Client: The target is a response regulator transcription factor from Actinomycetes, or possibly one domain of it: MLDFRGKKALVIEDDDDIRGLLEIVLSQMGFSVTSLATGRAGLESARSARPDLITLDIGLPDINGVAVLRELRIFHDGKVVMLSARGRQGDIDSAMAAGADAYILKPFRAISLKEELAEIIRR

The starting design is a 67-residue minibinder: HPNFHFPDDMTDEEALIALFRLLGEMEKRGMSPDEQIEYLREARRATRNRILKGLLEEHIEYVRANQ

Co-folded model of the target and the binder:
């Protein structure tokens, strides 16, 4: 379902395969997608592009993703979804307290990924 | 695509990428549920990768359950 035409997504993910996957998924949902490999590049892009959705990996090479989220929330009110391989409640709670709208565990499930993302955006 | 090309040793992420590309092609072509099932079965026959086979089997069942 391509309900998000005209909306912008920013993917902040250093893993080439995961970044490529998210780019494909979000493009198939109708988003105009920008994908970047570092937190600093992501912050710069978010300031200028004002994306409707950001997918933000916690394990970035330059800055911890939760720290990126805190910096984003100084100026950005759009939806931010955190991505992580770790499902410890403390890690989830920290991300949510920092202003994440959702937390999605890796590896992603193909059946549900698009609908999980769509649900978050609709809120 | 009658000419599927899948590496034998894909990671979980590579298999997901392959699957989402197939799903995108099905949507682009406007395939009916029956056409989708047959397309996914053909892809399943074309790969030896157990991760991708499992993903394809799961999606075939999803299409059948939601006809």
């Amino acid at each position: 379902m391509l309900d998000f035409r005209g909306k912008k997504a920013l993917v902040i993910e250093d893993d080439d395969d995961i970044r490529g996957l998210l780019e494909i998924v979000l493009s198939q949902m109708g988003f105009s997608v920008t994908s970047l490999a570092t937190g600093r590049a992501g912050l710069e892009s978010a300031r200028s592009a004002r994306p409707d959705l950001i997918t933000l990996d916690i394990g970035l090479p330059d800055i911890n993703g939760v720290a990126v989220l805190r910096e984003l929330r100084i100026f950005h009110d759009g939806k931010v979804v955190m991505l992580s391989a770790r499902g410890r409640q403390g890690d989830i709670d920290s991300a949510m307290a920092a202003g994440a709208d959702a937390y999605i565990l890796k590896p992603f499930r193909a059946i549900s990924l698009k609908e999980e993302l769509a649900e978050i955006i609709r809120r | 695509h009658p000419n599927f090309h899948f590496p034998d040793d894909m990671t979980d992420e590579e298999a997901l990428i392959a699957l989402f590309r197939l799903l995108g092609e099905m949507e682009k072509r406007g395939m009916s549920p029956d056409e989708q099932i047959e397309y996914l079965r053909e892809a399943r026959r074309a790969t030896r990768n157990r991760i991708l086979k499992g993903l394809l089997e799961e999606h075939i069942e999803y299409v059948r359950a939601n006809q």

How does it sit?

Consultant: Every structure and outcome here is computed, and none has been confirmed by experiment. The binder's first helix supplies most of the interface. Its L16, I17 and F20 gather around target L21, with F20 reaching on to target V25, A110 and K114. Binder E13 rests on target I18, and binder E14 lies near target D17. From the third helix, E58, H59 and Y62 cover target I111, and E58 forms a salt bridge with target R109.

Client: What do E13W and G24Y do together in the first helix?

Consultant: E13 touches target I18, while G24 only grazes target Q28. The variant ranks about the same, so the start remains the incumbent, the design to beat. The tryptophan spreads over target D17, I18, L21, P107 and F108, and the tyrosine meets target Q28. Losses elsewhere, including binder L16 against target A110, may cancel those gains.

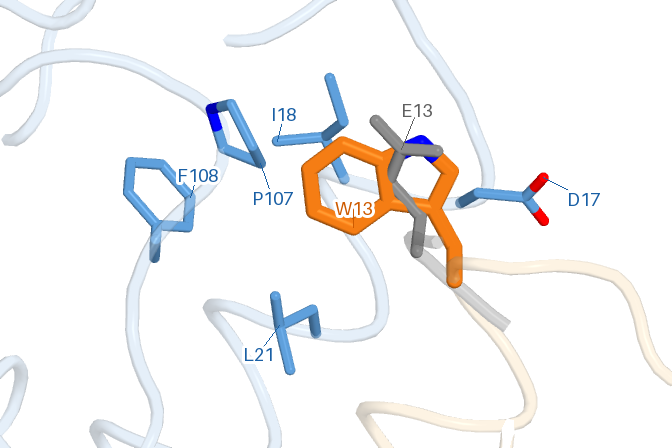
E13W, with the old side chain in gray, the new one in orange, and target D17, I18, L21, P107 and F108 in blue. Throughout, dashed lines are the polar contacts of just the one model drawn; the discussion ignores those that don't recur across predictions.

Client: How about E13T with Y62H?

Consultant: The glutamate lies on target I18 and the tyrosine on target I111. Predicted affinity rises sharply, and this variant becomes the incumbent. T13 fits against target D17, I18 and L21, while H62 keeps the I111 contact. Threonine plausibly suits this partly greasy spot and removes a negative charge near target D17, though either swap could be responsible.

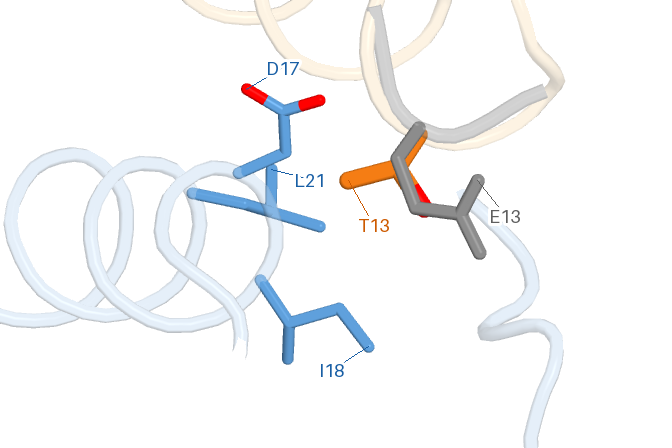
E13T beside target D17, I18 and L21.

Client: And L16I on that background?

Consultant: Binder L16 nestles against target L21 and A110. The swap is predicted to weaken binding greatly. Isoleucine keeps L21 but loses A110, and binder E58 comes off target I111. The two side chains are equal in size, so branching next to the backbone probably gives the wrong shape.

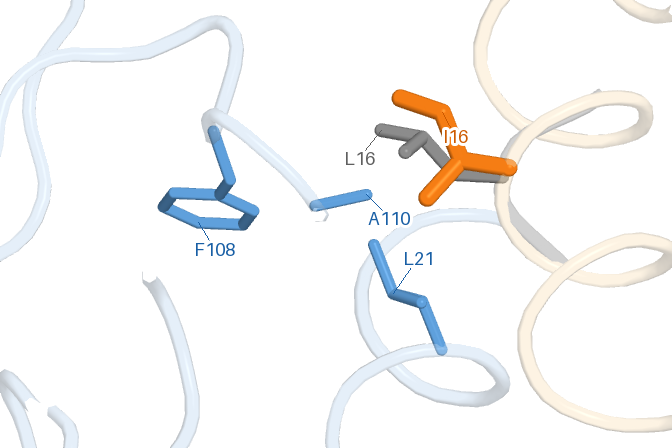
L16I with target L21, F108 and A110.

Client: What about L16H plus F20Y?

Consultant: Both original residues touch target L21 and A110. F20 also contacts target V25 and K114, and its backbone hydrogen-bonds to target Q28. This variant ranks far worse. It has no reliable placement on the target, so I can only infer that polar groups are unwelcome on this hydrophobic patch.

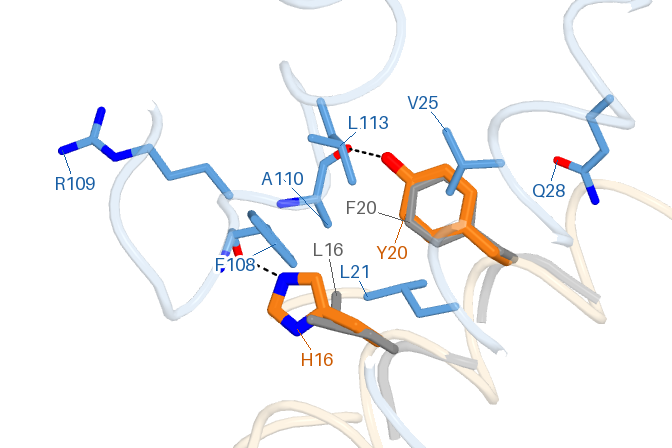
L16H and F20Y among target L21, V25, Q28, F108 and A110.

Client: Suppose F20Y comes with L16Q.

Consultant: The same leucine and phenylalanine over target L21 and A110 are replaced, and the modelled interaction gets much weaker. Q16 hydrogen-bonds to the target backbone at F108 and A110, but no longer packs against A110, and Y20 loses target L21. The new bonds apparently cannot repay the lost hydrophobic packing and the cost of stripping water from polar groups.

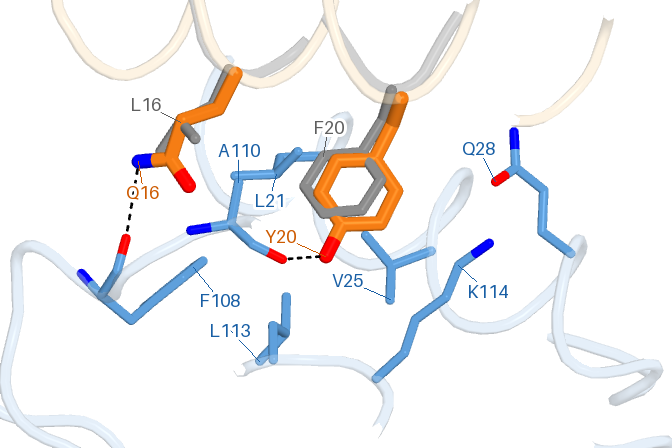
L16Q and F20Y near target L21, V25, F108, A110 and K114.

Client: What happens with D12I and F20V?

Consultant: D12, in the first helix, has no steady partner, whereas F20 spans target L21, V25, A110 and K114. Predicted affinity falls steeply, and the pose is uncertain. Valine is probably too short to stand in for the ring, although D12I may contribute.

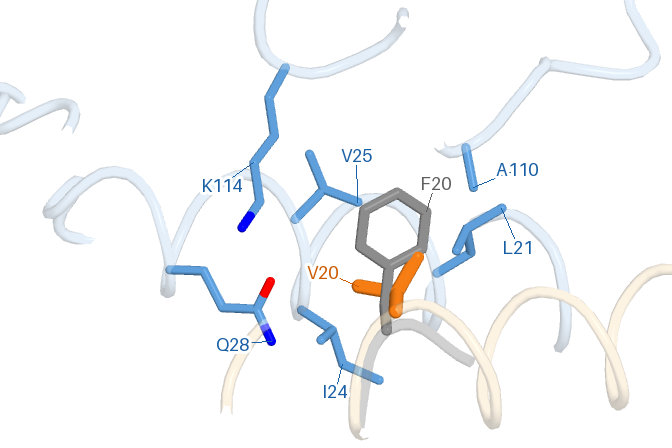
F20V facing target L21, V25, A110 and K114.

Client: And F20Q alone?

Consultant: That replaces the ring lying between target V25 and A110, and it ranks far worse. No trustworthy pose emerges, but this swap does isolate position 20. A flexible, polar amide is likely a poor substitute for a broad nonpolar surface.

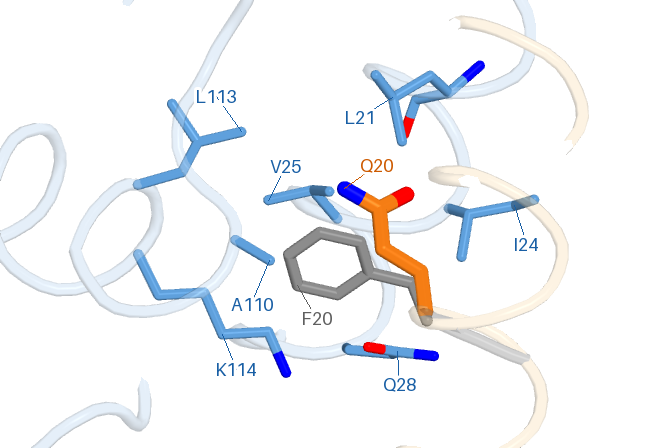
F20Q laid onto the earlier design's pose, with target L21, V25, A110 and K114.

Client: What does E58W do in the third helix?

Consultant: In the incumbent, E58 leans on target I111. Tryptophan is predicted to weaken binding severely, leaving no dependable contacts to read. Its bulk may not fit, and it cannot form the salt bridge to target R109 seen in the starting design.

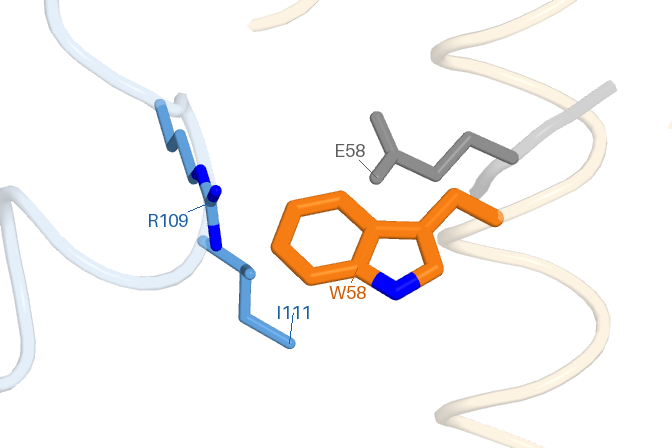
E58W next to target R109 and I111.

Client: How do T13S and L16V fare?

Consultant: T13 touches target D17, I18 and L21, and L16 touches target L21 and A110. The modelled interaction becomes far weaker, with no settled arrangement. Each swap removes a carbon, which may leave target L21 poorly covered, but their effects cannot be separated.

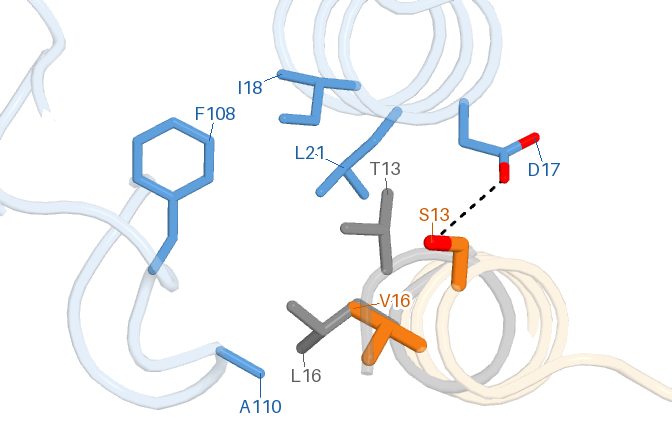
T13S and L16V with target D17, I18, L21, F108 and A110.

Client: What about D12Y by itself?

Consultant: The aspartate makes no lasting contact with the target. The variant ranks better and becomes the incumbent. Y12 lies against target P107 and hydrogen-bonds to the backbone of target F108. Aromatic rings often pair well with proline, so tyrosine seems to extend the interface while leaving its center intact.

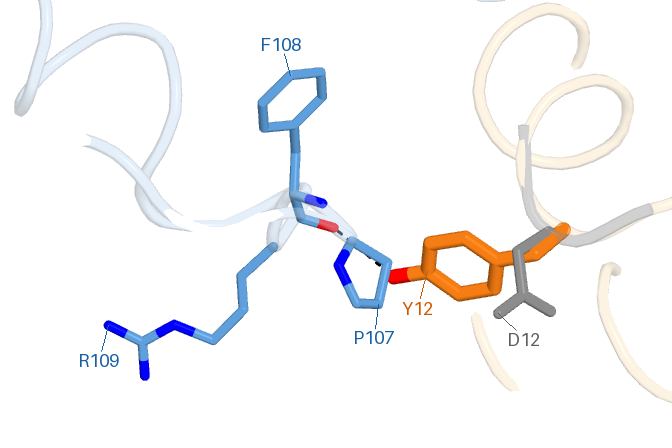
D12Y beside target P107, F108 and R109.

Client: Then Y12P with F20V?

Consultant: Y12 holds target P107 and F108, and F20 covers the patch around target V25. Predicted affinity drops a long way, and the binder cannot be placed with confidence. Both rings are gone, and proline may also disturb the local backbone, so either swap could be costly.

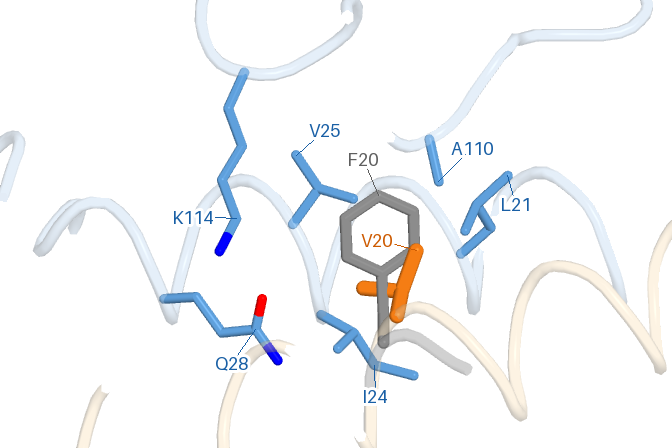
F20V amid target L21, I24, V25, A110 and K114.

Client: And F20Y paired with R41E?

Consultant: F20 sits on target L21, V25, A110 and K114, while R41, in the second helix, has no regular target contact. The pair ranks far worse. Yet Y20 keeps those partners and adds a hydrogen bond to the backbone of target A110, and E41 stays out of the interface. The contacts don't explain the result. Burying the hydroxyl or reversing the charge could each carry a penalty.

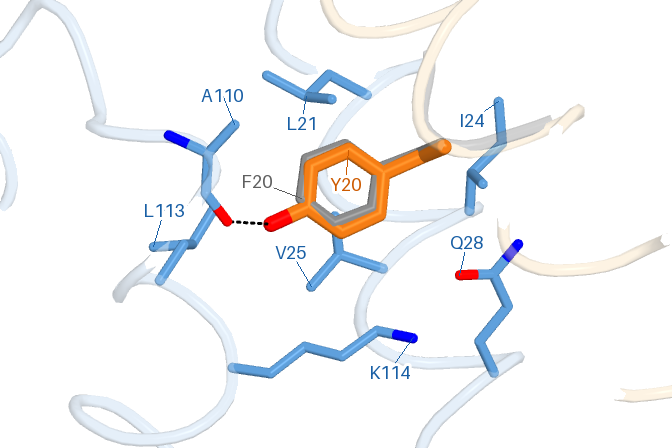
F20Y with target L21, V25, Q28, A110 and K114.

Client: What do E14Q and R21Q give?

Consultant: In the first helix, E14 is close to the like-charged target D17, and R21 rests on target I24. The swaps are predicted to strengthen binding, and both pass into the incumbent. Q14 packs against target D17 and hydrogen-bonds to it, while Q21 only brushes target I24 and Q28. Turning repulsion into a hydrogen bond is the likely benefit, though neither swap appears alone.

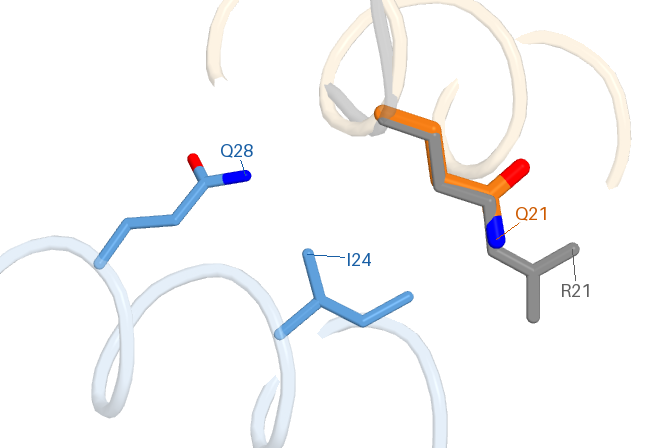
R21Q near target I24 and Q28.

Client: How about L19E and Q21F?

Consultant: Both are at the fringe, with binder L19 skimming target A110 and binder Q21 skimming target I24 and Q28. The modelled interaction gets weaker. E19 now presses on A110, F21 lies on I24, and binder E27 gains a salt bridge to target K114, but binder Q14 loses its packing on target D17. That loss, or a charge beside the hydrophobic patch, may outweigh the additions.

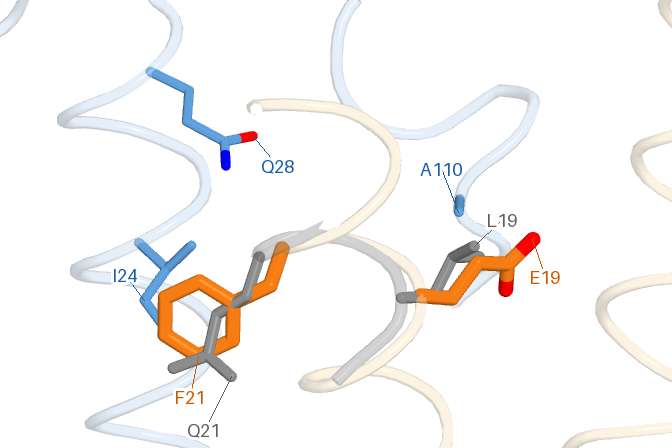
L19E and Q21F with target I24, Q28 and A110.

Client: What does L16H do without a second swap?

Consultant: In this incumbent, L16 contacts target L21, F108 and A110. Predicted affinity falls heavily, and no convincing pose remains. Histidine is therefore damaging even without F20Y, presumably because a flat, polar ring fits badly into a nonpolar hollow.

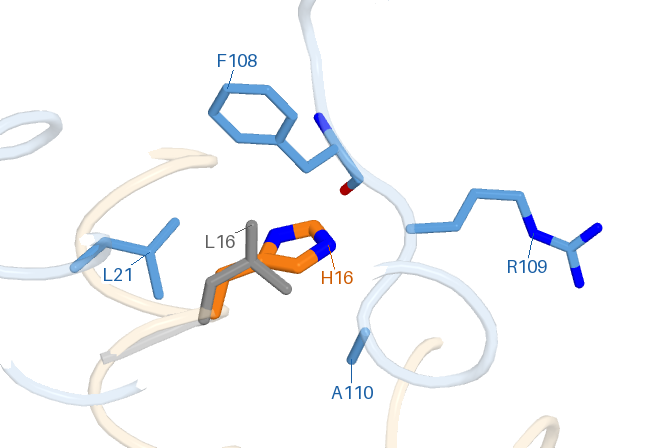
L16H among target L21, F108, R109 and A110.

Client: And L19F with G24Y?

Consultant: L19 scarcely reaches target A110, and G24 scarcely reaches target Q28. The variant ranks much worse. Each new ring settles against that same neighbor, while binder I17 trades target D17 for I24. The added bulk may nudge the helix out of position. G24Y was also in the pair that changed little, which casts suspicion on L19F, but the backgrounds differ.

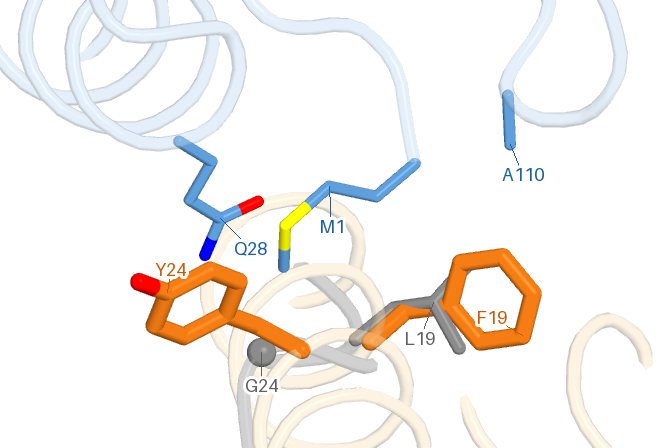
L19F and G24Y beside target M1, Q28 and A110.

Client: What about F20L and E58F?

Consultant: F20 touches target L21, V25, A110 and K114, while E58 pairs with target R109 and rests on I111. Together the swaps are predicted to weaken binding greatly. L20 keeps target L21 and A110 and picks up I24, but loses V25 and K114. F58 retains target I111 without the salt bridge. Hydrophobicity alone seems not to replace the ring's reach or the glutamate's charge, though their shares are unknown.

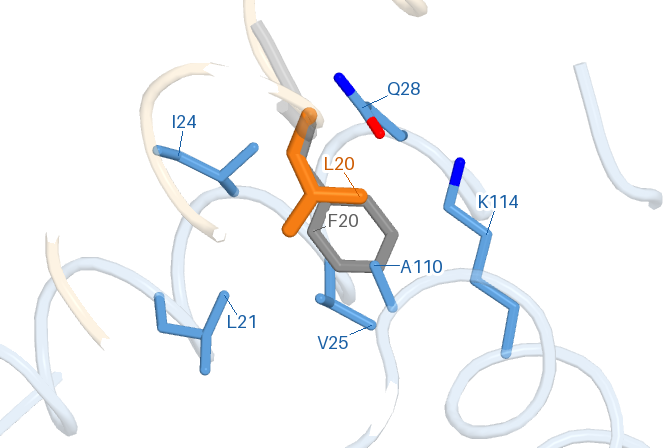
F20L facing target L21, I24, V25, A110 and K114.

Client: And L16R?

Consultant: The leucine is tucked against target L21, F108 and A110. With arginine, the modelled interaction is far weaker and the binder's position is unresolved. A long, charged side chain is probably hard to bury here, especially near target R109.

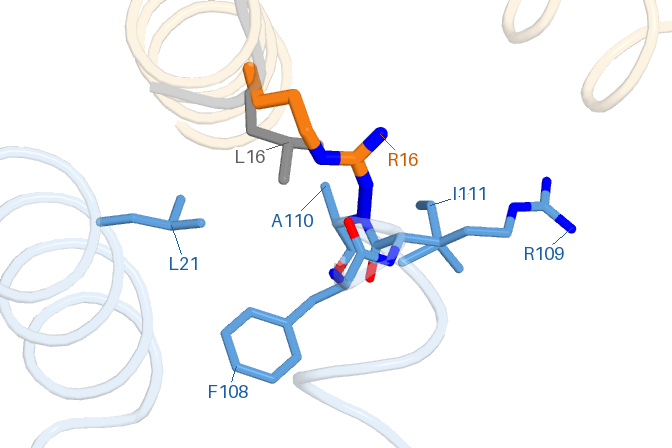
L16R with target L21, F108, R109, A110 and I111.

Client: Which design comes out best overall?

Consultant: The incumbent carrying D12Y, E13T, E14Q, R21Q and Y62H. It ranks far better than the start, and its interface is predicted with confidence.

Its sequence is: HPNFHFPDDMTYTQALIALFQLLGEMEKRGMSPDEQIEYLREARRATRNRILKGLLEEHIEHVRANQ

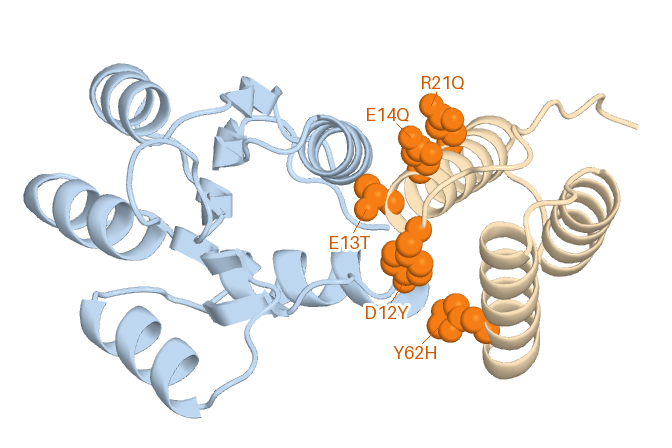
The whole final complex, with the target in pale blue, the binder in pale orange, and side chains that differ from the start as orange spheres.

Client: So what does this target want from a binder?

Consultant: The predictions favor a closely fitted hydrophobic center, with leucine at binder position 16 against target L21, F108 and A110, and phenylalanine at 20 across target L21, V25, A110 and K114. Every variant that changes either ranks far worse, even one as conservative as L16I.

Around that center, they favor tyrosine at 12 for target P107 and the F108 backbone. Near target D17 they prefer neutral side chains, a compact threonine at 13 and a hydrogen-bonding glutamine at 14, although each is supported only as part of a pair. In the third helix, they favor keeping glutamate at 58 for target R109, with histidine at 62 serving against target I111.

They argue against polar, charged or smaller residues at 16 and 20, and against aromatic replacements for E58. Filling the fringe at 19, 21 and 24 brings no gain in the combinations tried, and extra contacts or hydrogen bonds do not by themselves raise predicted affinity.